# Side-chain recognition between a minibinder and a short-chain dehydrogenase/reductase

The target is a short-chain dehydrogenase/reductase (SDR) from Rhodospirillales: MRAVVIGASAGLGLALAEELARRGDRLLLVARDGRDLDASARDLSLRYGTEVDWLAADLGLEDASGLAQAMVGRLGGIDAAFLVAGLGDDADDGAMAESLLRRLAAVNFTGPVAVINALLPDLLRSSPEAHLIGIGSVAAIRGRSRNMVYGAAKRGLEFYFEALRHRLSGTGCSVQFYRVGFMDTTMLGNRTAGLLVASPASIARKIVARLGKRRGMAYLPRWWGLIALGLRLLPWALYRRLKI

The starting binder has 76 residues: MLLLLLLASLGGEEGPVVAAVALIVVILDPNGDYSADDVVDFARRMYRYVEENDDLDDEELERRFFEEYRRYFRRR

Predicted complex (target, then binder):
Amino acid sequence: MRAVVIGASAGLGLALAEELARRGDRLLLVARDGRDLDASARDLSLRYGTEVDWLAADLGLEDASGLAQAMVGRLGGIDAAFLVAGLGDDADDGAMAESLLRRLAAVNFTGPVAVINALLPDLLRSSPEAHLIGIGSVAAIRGRSRNMVYGAAKRGLEFYFEALRHRLSGTGCSVQFYRVGFMDTTMLGNRTAGLLVASPASIARKIVARLGKRRGMAYLPRWWGLIALGLRLLPWALYRRLKI
Amino acid sequence: MLLLLLLASLGGEEGPVVAAVALIVVILDPNGDYSADDVVDFARRMYRYVEENDDLDDEELERRFFEEYRRYFRRR
């Protein structure tokens, strides 16, 4: 399988790249910093004996059409795309500078959507078995005074993936979107969830094991679905009092 | 209430989930004829159910939650 992992330099993206390399898949790693990508690509290629290439790109700045062409060119076609890139900021509480606000929206939503849209023709050409995987966040369950732009962007990305799943229904391209809980990454900022932290490796294994399954939208770990249900059902009179 | 939920989680990774499910039960039927032990037992059942059914998507999880909720509390 020829796969691109967008956001592959660390965390879940790197864990996904490792799981795919272990399968013998041909990989393209995409993230901002080429030095980290080069080291990771060489390490995975050496350990698993598969072709691992890399491409430095910033989803907030790139021409999406040119980037998609480069991805397909490096792989010689494309069978799967994993959209894992994300950017958060502690100042995301409604008072952040406009330039940072626009950057969070671009990296988490408009850039990813533009790249996926440009990749669709090549994903559909590689049928019968293509895969498109998006990564959301439990921060997008219900609006709150933290991660405001990030949460909105990830909610929008979730809607876009739901629309993609509908559009690609009956094709050979599966569409899946995973809302992930807190992980041992730089995005972790919730002390109340210390025991709720999942390893990126365990989440990556679950995602790869479910490739081509008919399930479209899910929480990982699954029990976050129960917490999310509680948050969605909570009356506003009580929700407004939460300091989350 | 949130502090009590956090304290309940000190015993393991299921604690926060159990607290969330217990809150759902109280929200759905605040005047219901059930004990605190019934609520905790149901919450632990739902945690185990979700862990054992690793392939649930969002729509199935919610549907099965309400099915199990109605089954557990129907005659109480």

The site on the target has a largely hydrophobic helical face, including L196, W223, L226, I227 and L229, bordered by the basic residues K206, R210, R215, R222 and R232. The binder's second, third and fourth helices cover this face, and an acidic loop, residues 54 to 57, meets the basic border.

Every structure and binding outcome here is computed, and none comes from experiment. Each mutant is made from the best design so far, the current lead, and compared with it.

## 1. P16V and V50A

The binder is altered by P16V and V50A, and its predicted grip on the target is thereby tightened. In the second helix, valine rests against the target's L196 as proline did. In the third, alanine keeps contact with the target's R222 and W223 but no longer reaches L226. The binder's E13 also gains packing and a hydrogen bond with W223. A smaller residue at 50 may let the helices settle closer, although either substitution could be responsible. Both are carried forward.

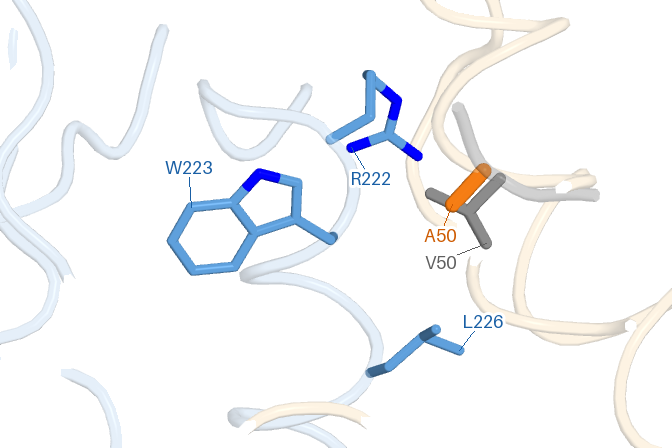
V50A beside the target's R222, W223 and L226, with the old side chain gray, the new one orange and target residues blue. Only one of the repeated predictions is pictured each time, with dashes for its possible hydrogen bonds; a bond that most other predictions lack is treated as absent in the text.

## 2. L23R and D58L

What L23R and D58L do together is sharply reduce predicted binding. The mutant cannot be placed reliably on the target, so only the old contacts offer clues. In the second helix, L23 lies against the target's L234, a poor neighbor for a charged arginine. In the fourth, D58 forms salt bridges with the target's R179 and R222 and a hydrogen bond to the backbone of Y219, which a leucine side chain cannot supply. Either change could be at fault, and neither is kept.

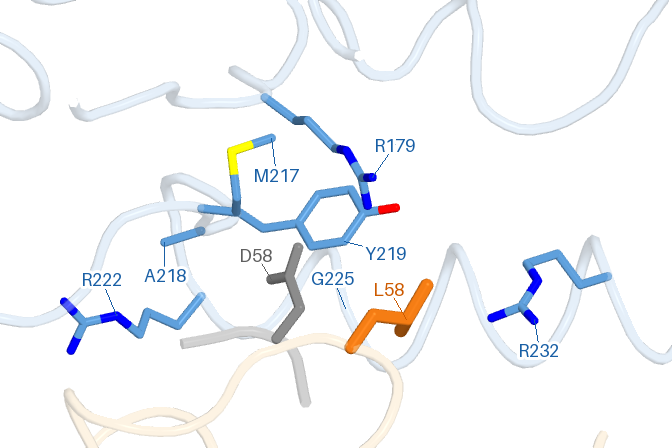
D58L with target residues including R179, M217, Y219 and R222.

## 3. A50K and D54E

The mutant with A50K and D54E is predicted to be a far worse binder than the current lead. Again, no dependable bound arrangement emerges. Lysine would put a long, positive side chain where alanine fits against the target's R222 and W223, plausibly causing crowding and repulsion. Glutamate preserves the charge of the loop's D54, but its extra length might disturb the salt bridge to the target's K206. Both are discarded.

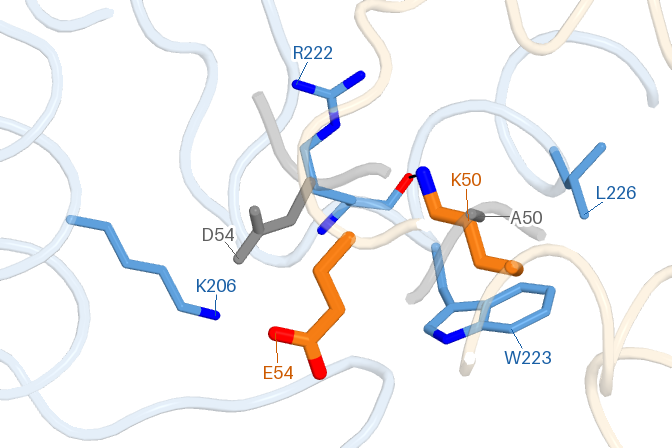
A50K and D54E with the target's K206, R222, W223 and L226.

## 4. D57E

The loop is altered by D57E, which loosens the modelled grip. Both side chains touch the target's R215 and hydrogen-bond to the backbone of G216. Glutamate, however, exchanges the salt bridge with R210 for one with R165 and gives up packing against G216 and M217. The shorter aspartate seems to fit this stretch of the target more closely, and it stays.

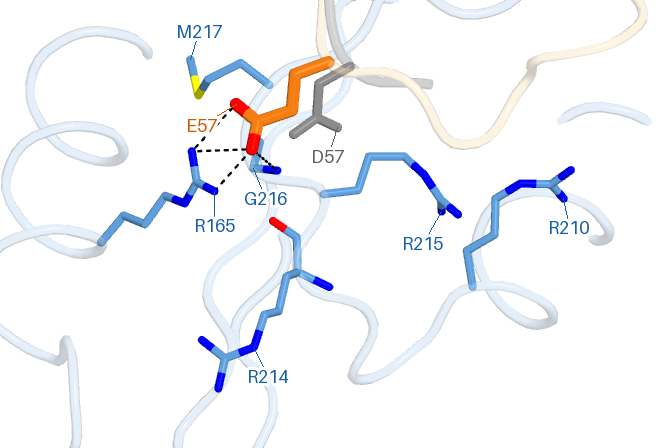
D57E among target residues including R165, R210, R215, G216 and M217.

## 5. L61E

What L61E does is leave predicted binding about as it was. This fourth-helix leucine only grazes the target's R222, G225 and L226. Glutamate lies against R222 and forms a salt bridge with it, while the binder's L56 loses its backbone hydrogen bond to the same arginine. The gain and loss may cancel. The current lead keeps leucine.

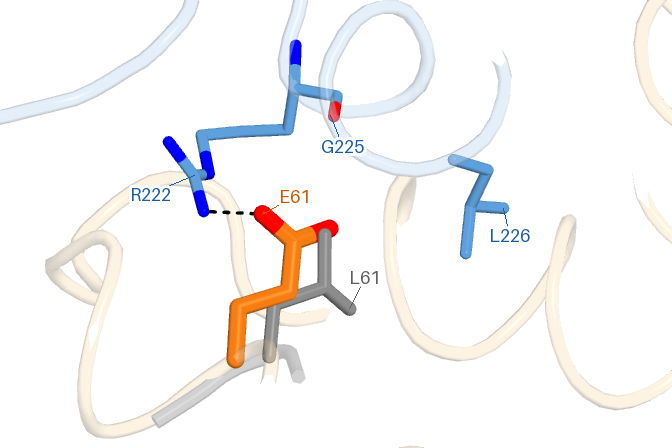
L61E beside the target's R222, G225 and L226.

## 6. L56I

The L56I mutant is predicted to be a better binder than the current lead. Either residue reaches the target's R222 through a backbone hydrogen bond, so the direct contact does not explain the gain. Nearby, the binder's D55 acquires a salt bridge to the target's R210, and D57 loses contact with M217. Isoleucine branches close to the backbone and may hold the loop in a more suitable shape. It is carried forward.

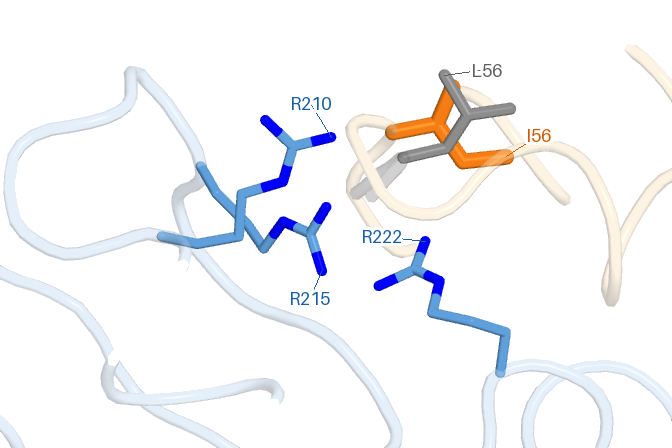
L56I with the target's R210, R215 and R222.

## 7. E13R and E62K

The binder is altered by E13R and E62K, and its predicted grip is greatly loosened. At the start of the second helix, arginine still touches the target's W223 but lacks glutamate's hydrogen bond. In the fourth helix, lysine stays against the target's L229 but loses the salt bridge to R232. A new bridge from the binder's E60 to the target's R215 does not make up the difference. Reversing these charges beside a basic site is the likely problem, though their separate effects are unknown. Neither is kept.

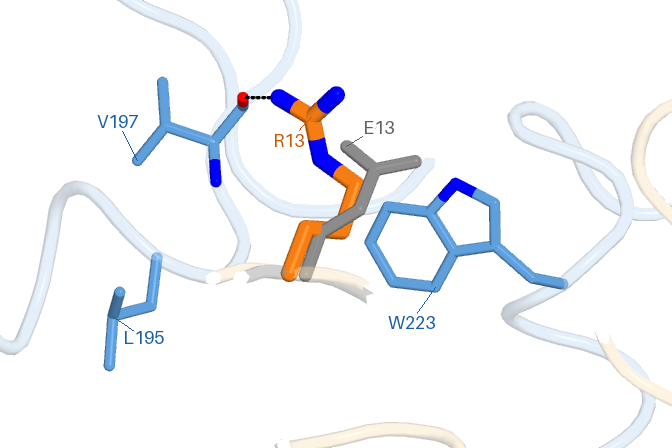
E13R near the target's L195, V197 and W223.

## 8. V16W

What V16W does is leave expected binding essentially unchanged. Valine touches the target's L195 and L196, whereas the much larger tryptophan touches only L196. Elsewhere, the binder's M1 and I24 gain contact with the target's L242 and L233 respectively, while its V21 parts from L226. The extra bulk appears to redistribute the packing without improving it, and valine remains.

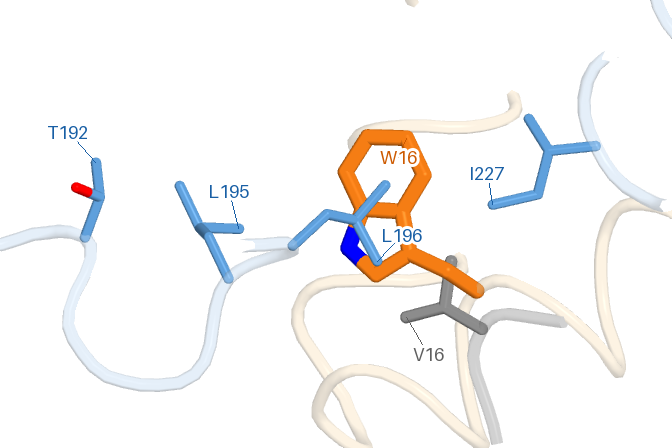
V16W with the target's T192, L195, L196 and I227.

## 9. A50V and E62N

The mutant with A50V and E62N is predicted to be a worse binder than the current lead. Restoring valine regains the target's L226 at the expense of R222. The binder's E51 also loses its packing and hydrogen bond with W223, and D55 its bridge to R210. Neutral N62 has no salt bridge to the target's R232 and scarcely reaches L229. The result is consistent with a preference for alanine at 50, glutamate at 62, or both. The current lead stands.

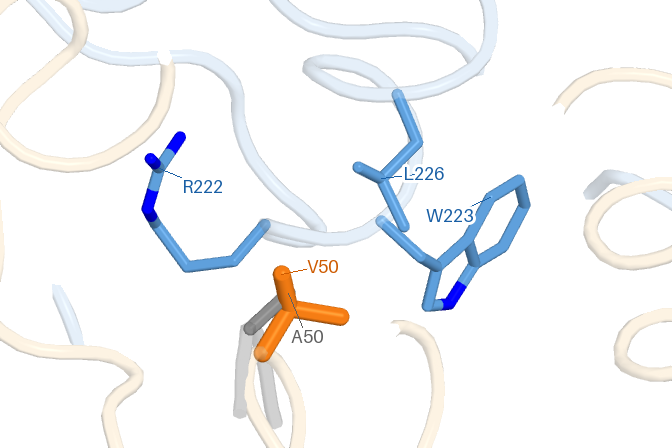
A50V beside the target's R222, W223 and L226.

## 10. E13Q

The binder is altered by E13Q, and its computed grip stays about the same. Glutamine has nearly the shape of glutamate and preserves both the packing and the hydrogen bond with the target's W223. Negative charge therefore seems unnecessary here. The substitution is not adopted.

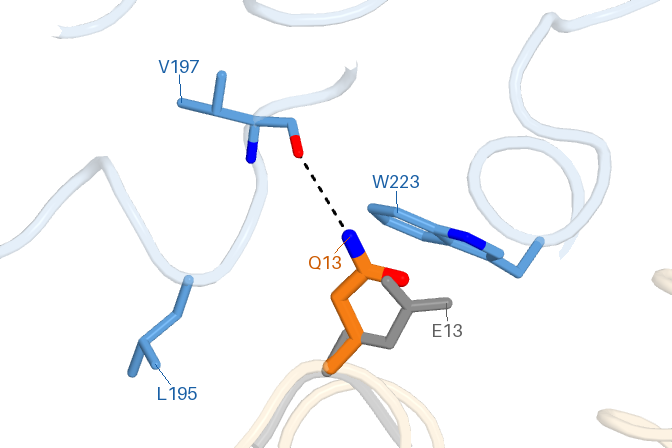
E13Q near the target's L195, V197 and W223.

## 11. D58N

What D58N does is boost predicted binding. Asparagine keeps the backbone-to-backbone hydrogen bond with the target's M217 and the packing against M217 and Y219. It gives up the R179 salt bridge, the contact with A218 and the hydrogen bond to the backbone of Y219. Elsewhere, the binder's D54 gains a backbone hydrogen bond to the target's R222, D55 a salt bridge to K213, and I27 a contact with L233. A neutral polar residue may be easier to bury here, or may position the preceding loop better. N58 is carried forward.

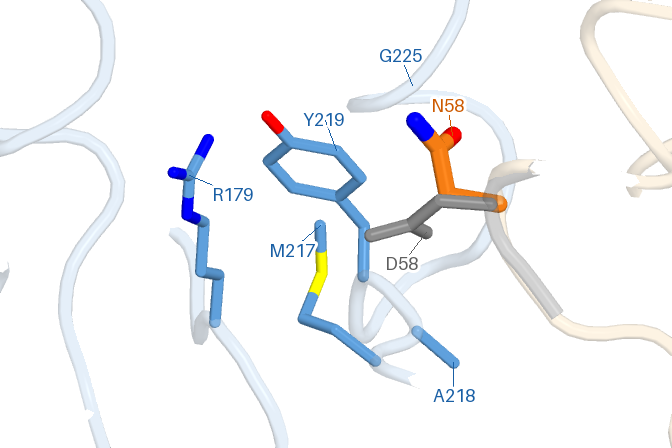
D58N with the target's R179, M217, A218, Y219 and G225.

## 12. E13P and A43G

The mutant with E13P and A43G is predicted to be a better binder than the current lead. Proline still lies against the target's W223, without the hydrogen bond, which is thus apparently dispensable. Its ring can suit both an aromatic neighbor and the first turn of a helix. Position 43, in the third helix, has no persistent target contact as alanine or glycine, but could act indirectly. The credit cannot be divided, and both substitutions are kept.

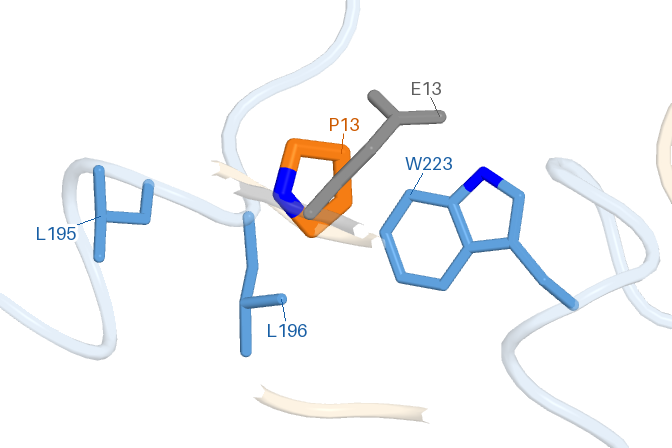
E13P near the target's L195, L196 and W223.

## 13. V25Y and D29A

The binder is altered by V25Y and D29A, and its predicted grip is loosened. Neither position, in the second helix and the following loop, touches the target consistently before or after. Yet the binder's D54 loses its salt bridge to the target's K206, and F65 its contact with L226. A shift within the binder's own fold could account for this. Both substitutions are dropped.

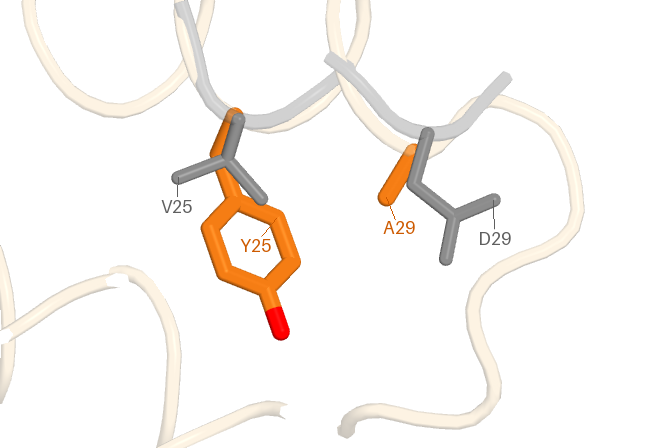
V25Y and D29A, with no target residue close enough to be drawn.

## 14. L4I and D37E

What L4I and D37E do is leave modelled binding much as it was. These conservative changes lie in the first and third helices, and neither the old nor the new residues make lasting contact with the target. The current lead is retained.

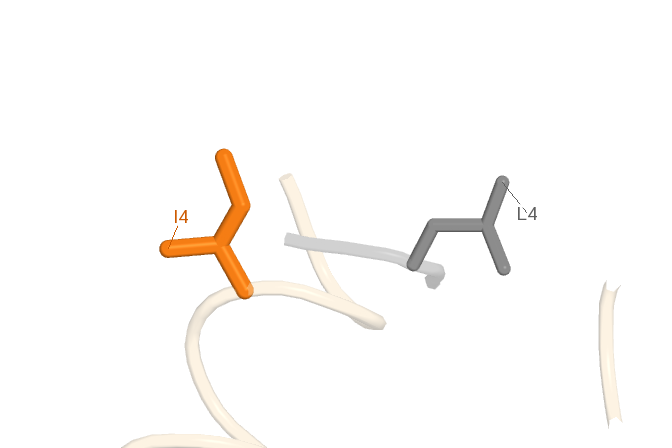
L4I, with the old binder laid onto the new pose and no target residue close enough to be drawn.

## 15. V26L and Y47F

The mutant with V26L and Y47F is predicted to be about as good a binder as the current lead. Position 26, in the second helix, has no regular target contact in either form. In the third helix, phenylalanine rests against the target's W223 as tyrosine does, suggesting that the hydroxyl adds little. Neither substitution is adopted.

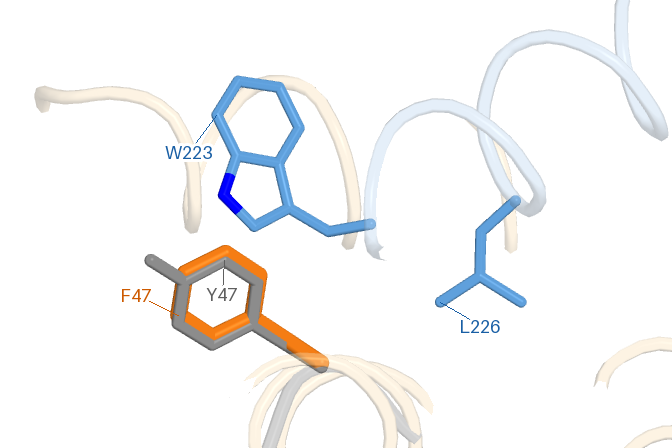
Y47F beside the target's W223 and L226.

## The final design and what the target favors

The best design is mutant 12, which carries E13P, P16V, A43G, V50A, L56I and D58N. It is predicted to bind far better than the starting binder, and its interface is modelled with confidence.

Its sequence is: MLLLLLLASLGGPEGVVVAAVALIVVILDPNGDYSADDVVDFGRRMYRYAEENDDIDNEELERRFFEEYRRYFRRR

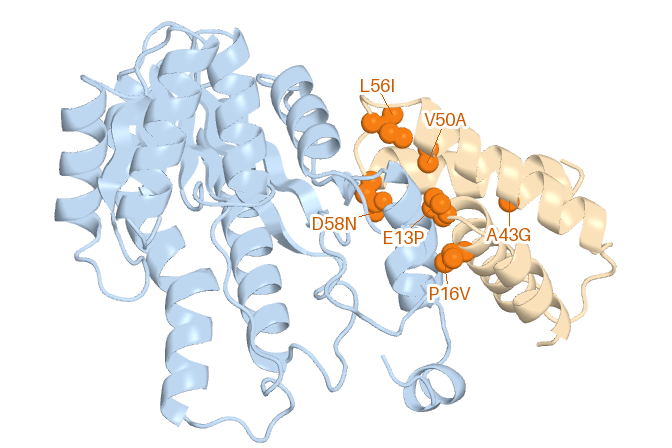
The final complex, with the target pale blue, the binder pale orange and the side chains that differ from the start as orange spheres.

The predictions favor a nonpolar surface over the target's helical face. The binder's P13, V17, Y47 and A50 surround the target's W223. V16 meets L196, while L23, I24, I27, F65 and F66 cover the stretch from L226 to P235. Several of these are supported by modelled contacts alone. Position 50 appears to suit a small side chain, and 47 accepts either tyrosine or phenylalanine.

Along the basic border, the predictions favor acidic partners: the binder's D54 for the target's K206, D55 for R210, K213 and R215, and E62 for R232. The clearest preferences, each isolated by a single substitution, are isoleucine over leucine at 56, aspartate over glutamate at 57, and asparagine over aspartate at 58.

They argue against positive charge at binder positions 13, 23, 50 and 62, leucine at 58 and glutamate at 54, although each was tested only in a pair. Extra bulk at 16 and a new salt bridge at 61 bring no predicted benefit, and even changes away from the interface, as at 25 and 29 together, can weaken the modelled binding.